# Tuning a minibinder against a Labrys ribbon-helix-helix protein

The target, a ribbon-helix-helix domain-containing protein from Labrys: MPSRLQNHRVWLNGRETDLKLEAGFWAALAQIARKQRRSVECLLCELEEARPRRGLRSAVIEFVLSNA

The starting minibinder, 79 residues long: HEEEEGEEEEAEERERRLRRLAELLEQLIDRKRYLEREAAANPEAAEELREFIEELDRMIDQFREKIGRLRREIREARQ

Predicted structure:
């Protein structure tokens, strides 16, 4: 069965952005944010500021891999 | 005088992390299979979907590598 993407509309750098991730990645991102005492939006803003060449979704996946 | 509690906590943390990484890897593999089916069914989008599939393959390899390292750490800690 294919996995389901969850779409969250998030405010990044002054605009609304749709970001689709699997539920497990949203949960992992939220857990990392809690451990760092930061919001998920703050983490996403930092990842977007790095101007990821393969897009924000890939940057989030790499971030979760490094921090999970 | 030895610190046994710290080692047990680290072992538990490594096992929790292994389970989480394995669950995330499953979701990436499921997503890849889904995109492969879409590419086969939708030739006009196949080139774009192929690029996404290649990116997923790279991420899957990275997750497998990290999982493998973590499994080795767990085995070594049990000895």
């Amino acid at each position: 069965m294919p996995s389901r993407l969850q779409n969250h509309r998030v405010w990044l750098n002054g605009r609304e952005t749709d970001l689709k991730l699997e539920a497990g990645f949203w949960a992992a991102l939220a857990q990392i944010a809690r451990k760092q005492r930061r919001s998920v939006e703050c983490l996403l803003c930092e990842l977007e500021e790095a101007r990821p060449r393969r897009g924000l979704r890939s940057a989030v996946i790499e971030f979760v891999l490094s921090n999970a | 005088h030895e610190e046994e509690e710290g080692e047990e906590e680290e072992a538990e943390e490594r096992e929790r992390r292994l389970r989480r990484l394995a669950e995330l890897l499953e979701q990436l593999i499921d997503r890849k299979r889904y995109l492969e089916r879409e590419a086969a069914a939708n030739p006009e989008a196949a080139e774009e979907l192929r690029e996404f599939i290649e990116e997923l393959d790279r991420m899957i390899d990275q997750f497998r590598e990290k999982i493998g390292r973590l499994r080795r750490e767990i085995r070594e800690a049990r000895q």

The site centred on a hydrophobic patch formed by the target's helical residues F25, I61 and L65. The binder covered it with L24 and L28 from its first helix and M59 and F63 from its second. Around the patch lay charged target residues, including E22, R54, R57 and E62. Every structure and effect on binding described here was computed, not measured.

Each design altered the working design, meaning the best binder up to that point.

## 1. L56Y and Q62R

After L56Y and Q62R, the binder showed about the same predicted affinity as the starting design. On the second helix, Y56 made hydrogen bonds to target E22 and R57, where leucine had no stable partner. Binder R62 kept the contact with target L65 and added a salt bridge to target E62.

Binder R20, however, lost its hydrogen bond to target Q31 and sat near the like charge of target K35, which may have offset the gains. Neither change was kept.

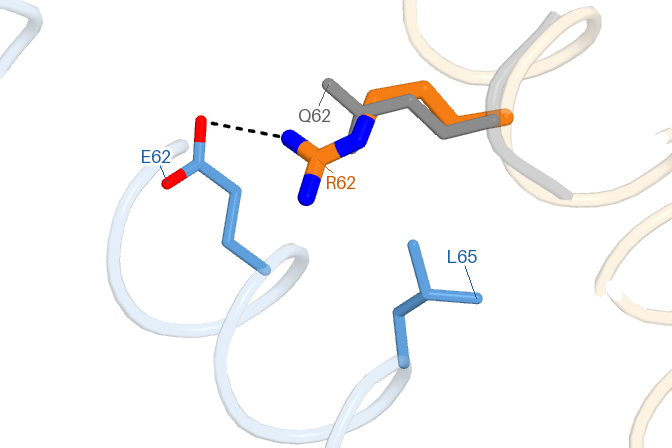
Q62R, with the old side chain in gray, the new one in orange, and target E62 and L65 in blue. The close-ups each come from a single predicted structure, whose polar contacts are dashed; the text counts only contacts that most of the models share.

## 2. L21V and L24Q

L21V and L24Q seemed to diminish predicted affinity sharply. On the first helix, L24 had rested against target G24 and F25, while L21 only grazed target A68. The variant could not be placed reliably on the target, perhaps because polar glutamine suited the hydrophobic patch poorly. Both changes were dropped.

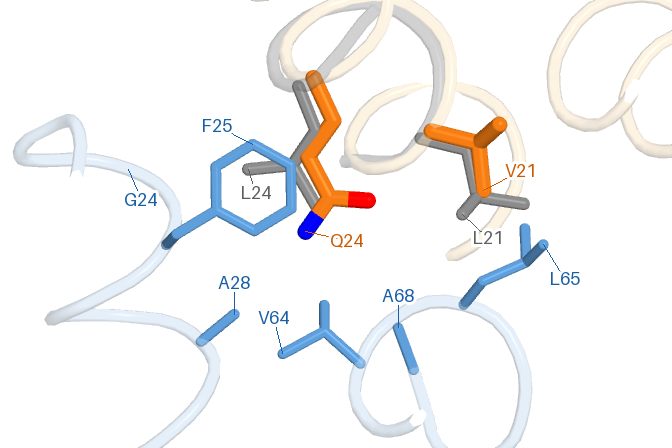
L24Q and L21V, overlaid on the earlier design's pose, with target G24, F25, A28 and A68.

## 3. L21E, L28R and D30Y

In a word, the prediction for L21E, L28R and D30Y was worse, and by a wide margin. Binder L28 had lain against target F25 and I61, and binder D30 against target P2 and S3. No dependable complex emerged. Burying a charge at position 28 was a plausible cause, though its effect was not isolated. The starting design stayed.

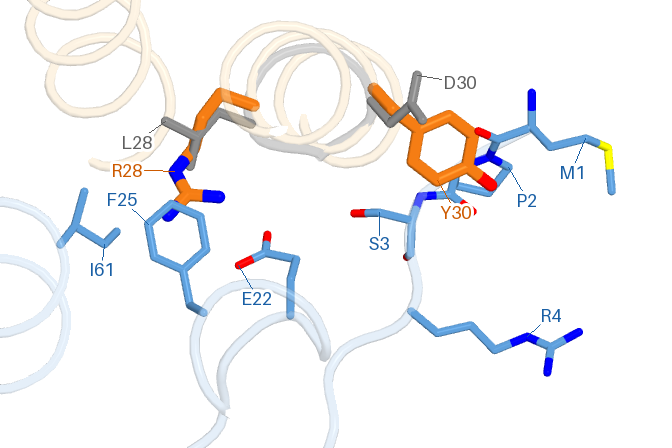
L28R and D30Y, overlaid on the earlier design's pose, with target P2, S3, F25 and I61.

## 4. Q27F, Y34N and L56I

If Q27F, Y34N and L56I went ahead, the working design was expected to be much the better binder, so it was retained. Binder Q27 had touched target E22 and hydrogen-bonded to the backbone of target G24, while binder Y34 met target P2. The new arrangement was uncertain, but a rigid phenyl ring may have been too bulky at position 27.

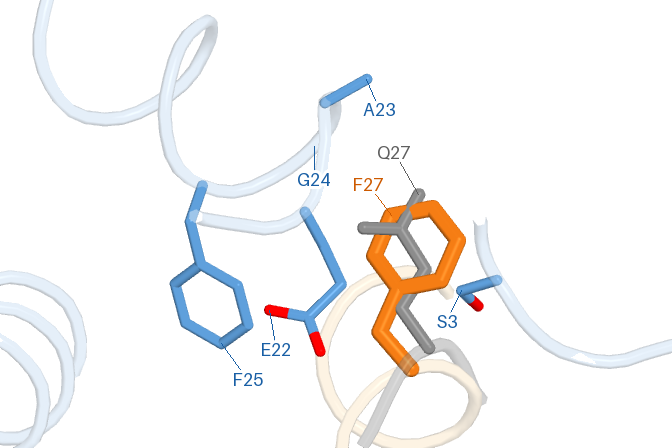
Q27F with target E22, G24 and F25.

## 5. A22Q and M59L

What A22Q and M59L did to modelled binding was strengthen it. Binder position 22 had no lasting contact before or after. On the second helix, L59 kept methionine's contacts with target I61 and E62 but gave up target S58. Nearby, binder R58 gained contact with target R54 and a salt bridge to target E62, while binder Q62 eased off target L65.

The less flexible leucine may have fitted more neatly, although it was not tested alone. Both changes entered the working design.

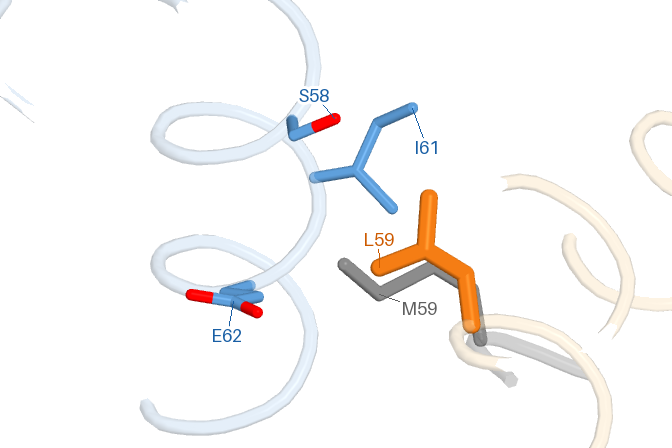
M59L with target S58, I61 and E62.

## 6. L28M and R31K

The binder was next modified through L28M and R31K, and its predicted affinity fell steeply. Binder L28 had covered target F25 and I61, and binder R31 had leaned on target L5, close to the like charge of target R57. Both changes preserved chemical character, yet the variant had no trustworthy placement. Side-chain shape may therefore have mattered here. Neither was adopted.

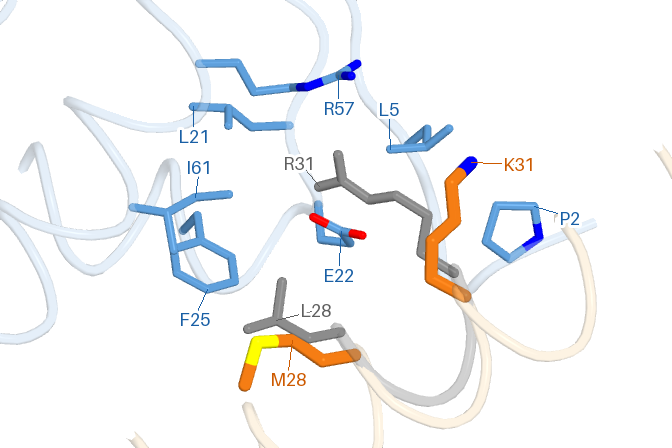
R31K and L28M, overlaid on the earlier design's pose, with target L5, F25, R57 and I61.

## 7. L28F, E55Y and K66R

After L28F, E55Y and K66R, the binder showed a large loss in predicted affinity. Binder E55 had formed a salt bridge with target R54 and a hydrogen bond with target S58, and binder K66 had bonded to the backbone of target L65. The new contacts could not be established, but tyrosine lacked the charge for that bridge, and phenylalanine may have crowded the central patch. The design was set aside.

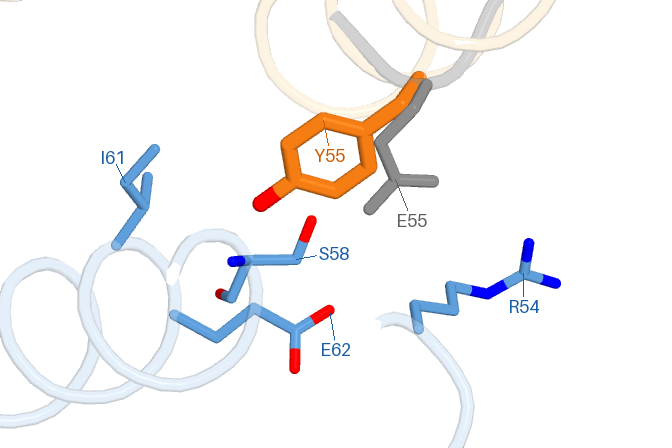
E55Y, overlaid on the earlier design's pose, with target R54, S58 and E62.

## 8. R31L, F52M and F63Y

R31L, F52M and F63Y appeared to reduce computed affinity greatly. Binder F63 had spanned target F25, I61 and L65, binder R31 had met target L5, and binder F52 had only brushed target R57. With the binding geometry unresolved, one possible explanation was the cost of burying tyrosine's hydroxyl among nonpolar side chains. None of the changes was kept.

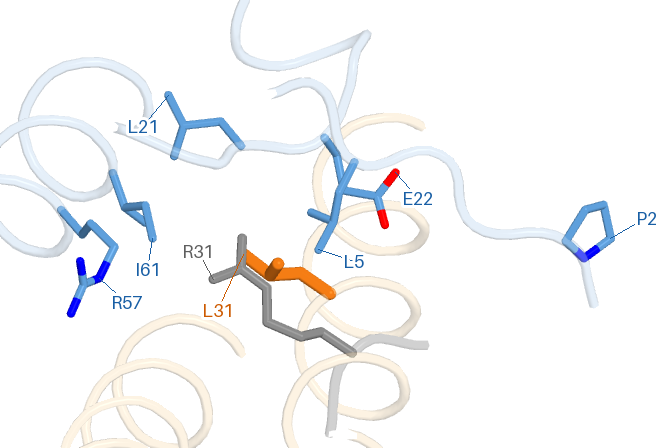
R31L with target L5, E22 and R57.

## 9. L28E, D30Y and E55D

Summed up briefly, the prediction for L28E, D30Y and E55D was far worse. Binder D30 had been hydrogen-bonded to target S3. No reliable complex was obtained, but glutamate at position 28 would have pressed a charge against target F25 and I61, and the shorter D55 might have struggled to reach target R54. The working design stood.

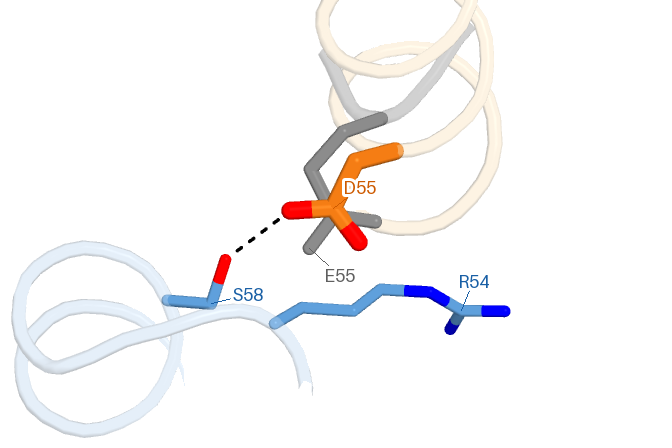
E55D with target R54 and S58.

## 10. R20F and Q27I

If R20F and Q27I went ahead, the working design was predicted to be outperformed. Binder R20 had by now only skimmed target Q31 and A68, whereas F20 settled against target A28 and A68. Binder I27 gave up glutamine's hydrogen bond but lay against target E22, G24 and F25. Binder L21 also closed on target A68, and binder L24 shifted from target G24 to A28.

Together, the changes probably extended the first helix's hydrophobic face. Both were carried forward.

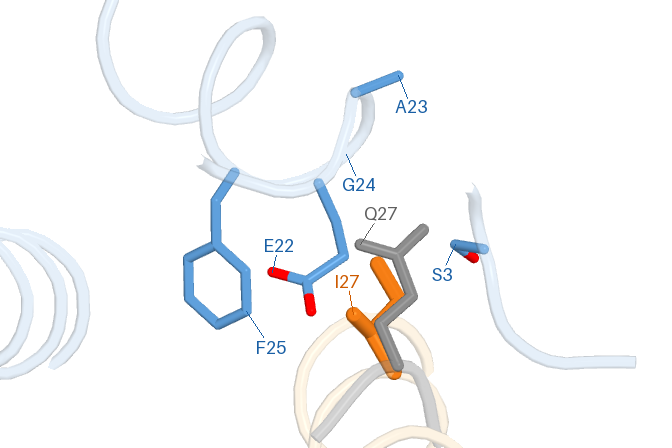
Q27I with target E22, G24 and F25.

## 11. F20Y, L59F and K66H

What F20Y, L59F and K66H did to predicted binding was weaken it severely. Binder Y20 kept the contacts with target A28 and A68. Binder F59 reached target S58 as well as I61 and E62, while binder H66 still touched target L65 but lost the backbone hydrogen bond.

The first helix also lost its contacts from L24 to target A28, D30 to target P2, and R31 to target L5. The larger ring at position 59 may have shifted the binder. The set was discarded.

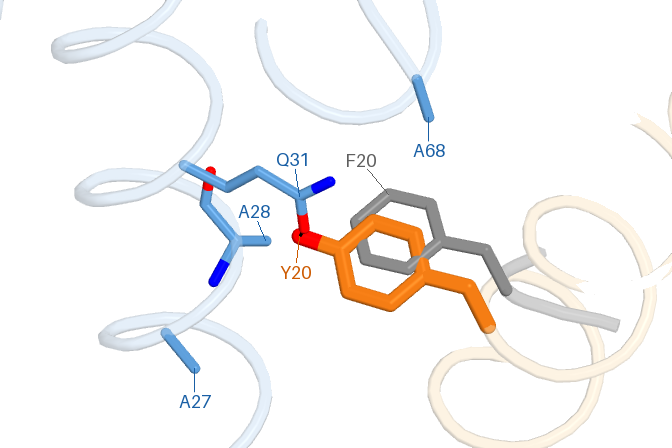
F20Y with target A27, A28, Q31 and A68.

## 12. L59N and K66Q

Through L59N and K66Q the second helix was modified, and computed affinity dropped sharply. Binder N59 touched target I61 but no longer target E62, which also lost its salt bridge to binder R58. Binder Q66, like histidine before it, stayed against target L65 without bonding to its backbone. The missing bonds and a polar amide on the patch could each have contributed. Neither change was retained.

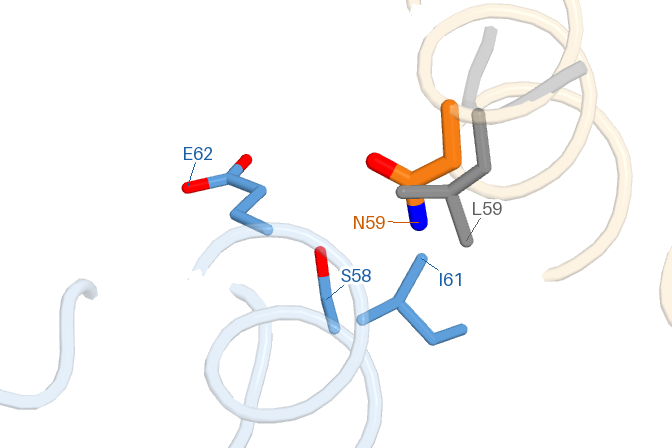
L59N with target S58, I61 and E62.

## 13. L28F, E55Q and F63E

After L28F, E55Q and F63E, predicted affinity lay far below that of the working design, which was kept. The variant could not be positioned with confidence. Both binder L28 and F63 had covered target F25 and I61, so added bulk at one and a charge at the other plausibly disrupted the core. Neutral Q55 also could not form a salt bridge with target R54.

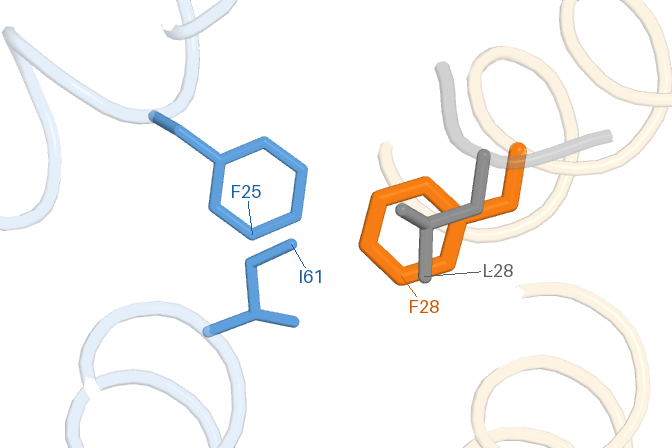
L28F, overlaid on the earlier design's pose, with target F25 and I61.

## 14. I27K, R37M and Q62K

I27K, R37M and Q62K seemed to diminish modelled affinity greatly. Binder K27 kept contact with target E22 but lost target G24 and F25. Binder R37 had scarcely reached target P2, and M37 found no regular partner. Binder K62 gained a salt bridge to target E62, which apparently could not make up for the lost hydrophobic contact. The changes were dropped.

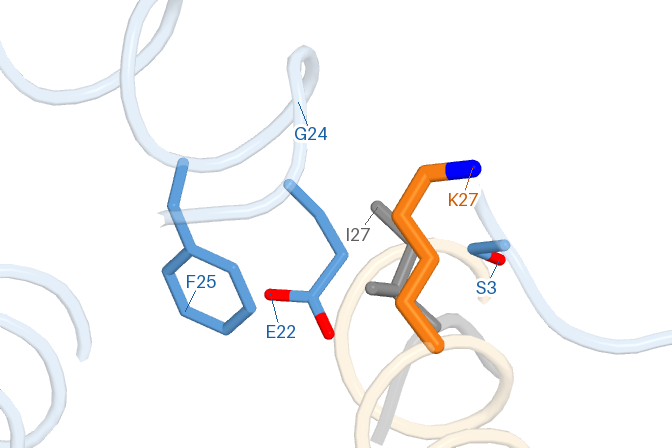
I27K with target E22, G24 and F25.

## 15. L28E and Q62W

The short verdict on L28E and Q62W was much worse predicted binding. Binder Q62 had made only glancing contact with target E62 and L65, whereas binder L28 sat on target F25 and I61. No convincing complex emerged. As in design 9, a buried carboxylate was the likely problem, though tryptophan's bulk could not be excluded. The working design remained.

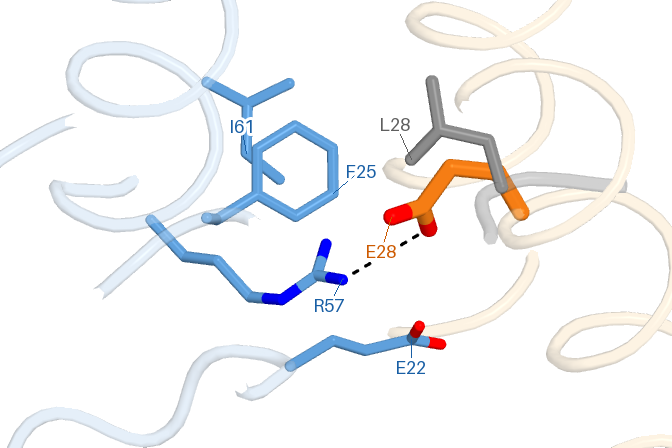
L28E with target E22, F25, R57 and I61.

## 16. F20Y, R64E and E76R

With F20Y, R64E and E76R in place, the working design was expected to be surpassed. Binder Y20 stayed against target A28 and A68 and added a hydrogen bond to target Q31, while binder Q62 gained one to target E62. Binder positions 64 and 76 had no persistent target partners, so contacts did not explain any contribution from them.

F20Y had also appeared in design 11, without the bond to target Q31, suggesting that its companions drove that loss. All three changes were kept.

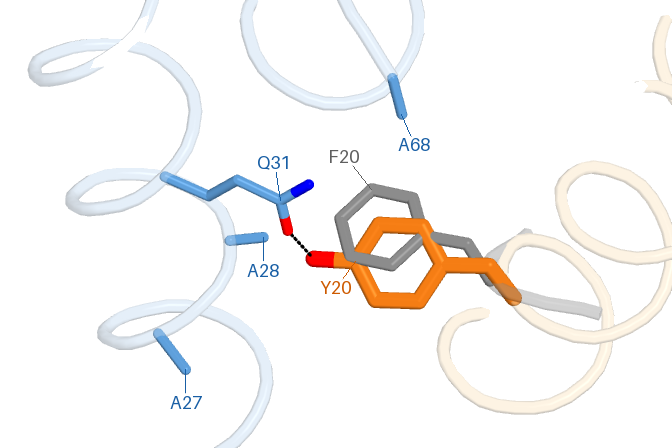
F20Y with target A27, A28, Q31 and A68.

## The resulting binder

Design 16 was the best overall, with far better predicted binding than the start. It carried R20Y, A22Q, Q27I, M59L, R64E and E76R.

Its sequence: HEEEEGEEEEAEERERRLRYLQELLEILIDRKRYLEREAAANPEAAEELREFIEELDRLIDQFEEKIGRLRREIRRARQ

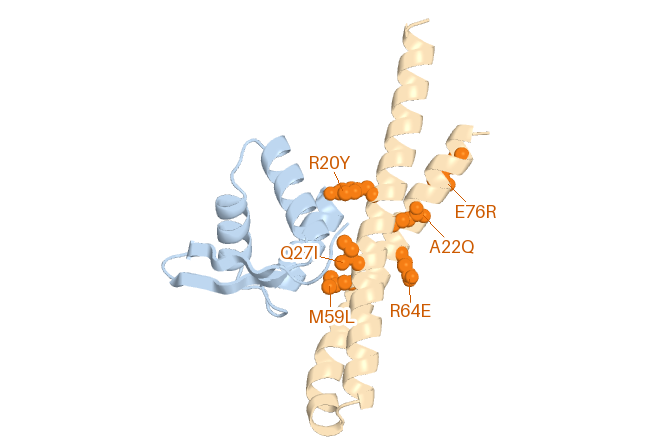
The final complex, with the target in pale blue, the binder in pale orange, and side chains that differ from the start as orange spheres.

## What this target wants from a binder

The predictions favored a hydrophobic core of binder L24, L28, L59 and F63 over target F25, I61 and L65. They favored extending it with a branched aliphatic residue at position 27 and an aromatic one at position 20, where tyrosine could also bond to target Q31. Around the core, the favored designs kept binder E55 paired with target R54, binder R58 with target E62, and binder R31 against target L5. Binder R17 and K66 bonded to the target backbone at A68 and L65.

The predictions disfavored designs with polar or charged residues in the core, phenylalanine at positions 27, 28 or 59, or any tested replacement of binder L28, R31, E55 or K66. Designs that added a salt bridge from position 62 brought no net gain. Because changes always came in groups, these preferences for individual positions remained inferences.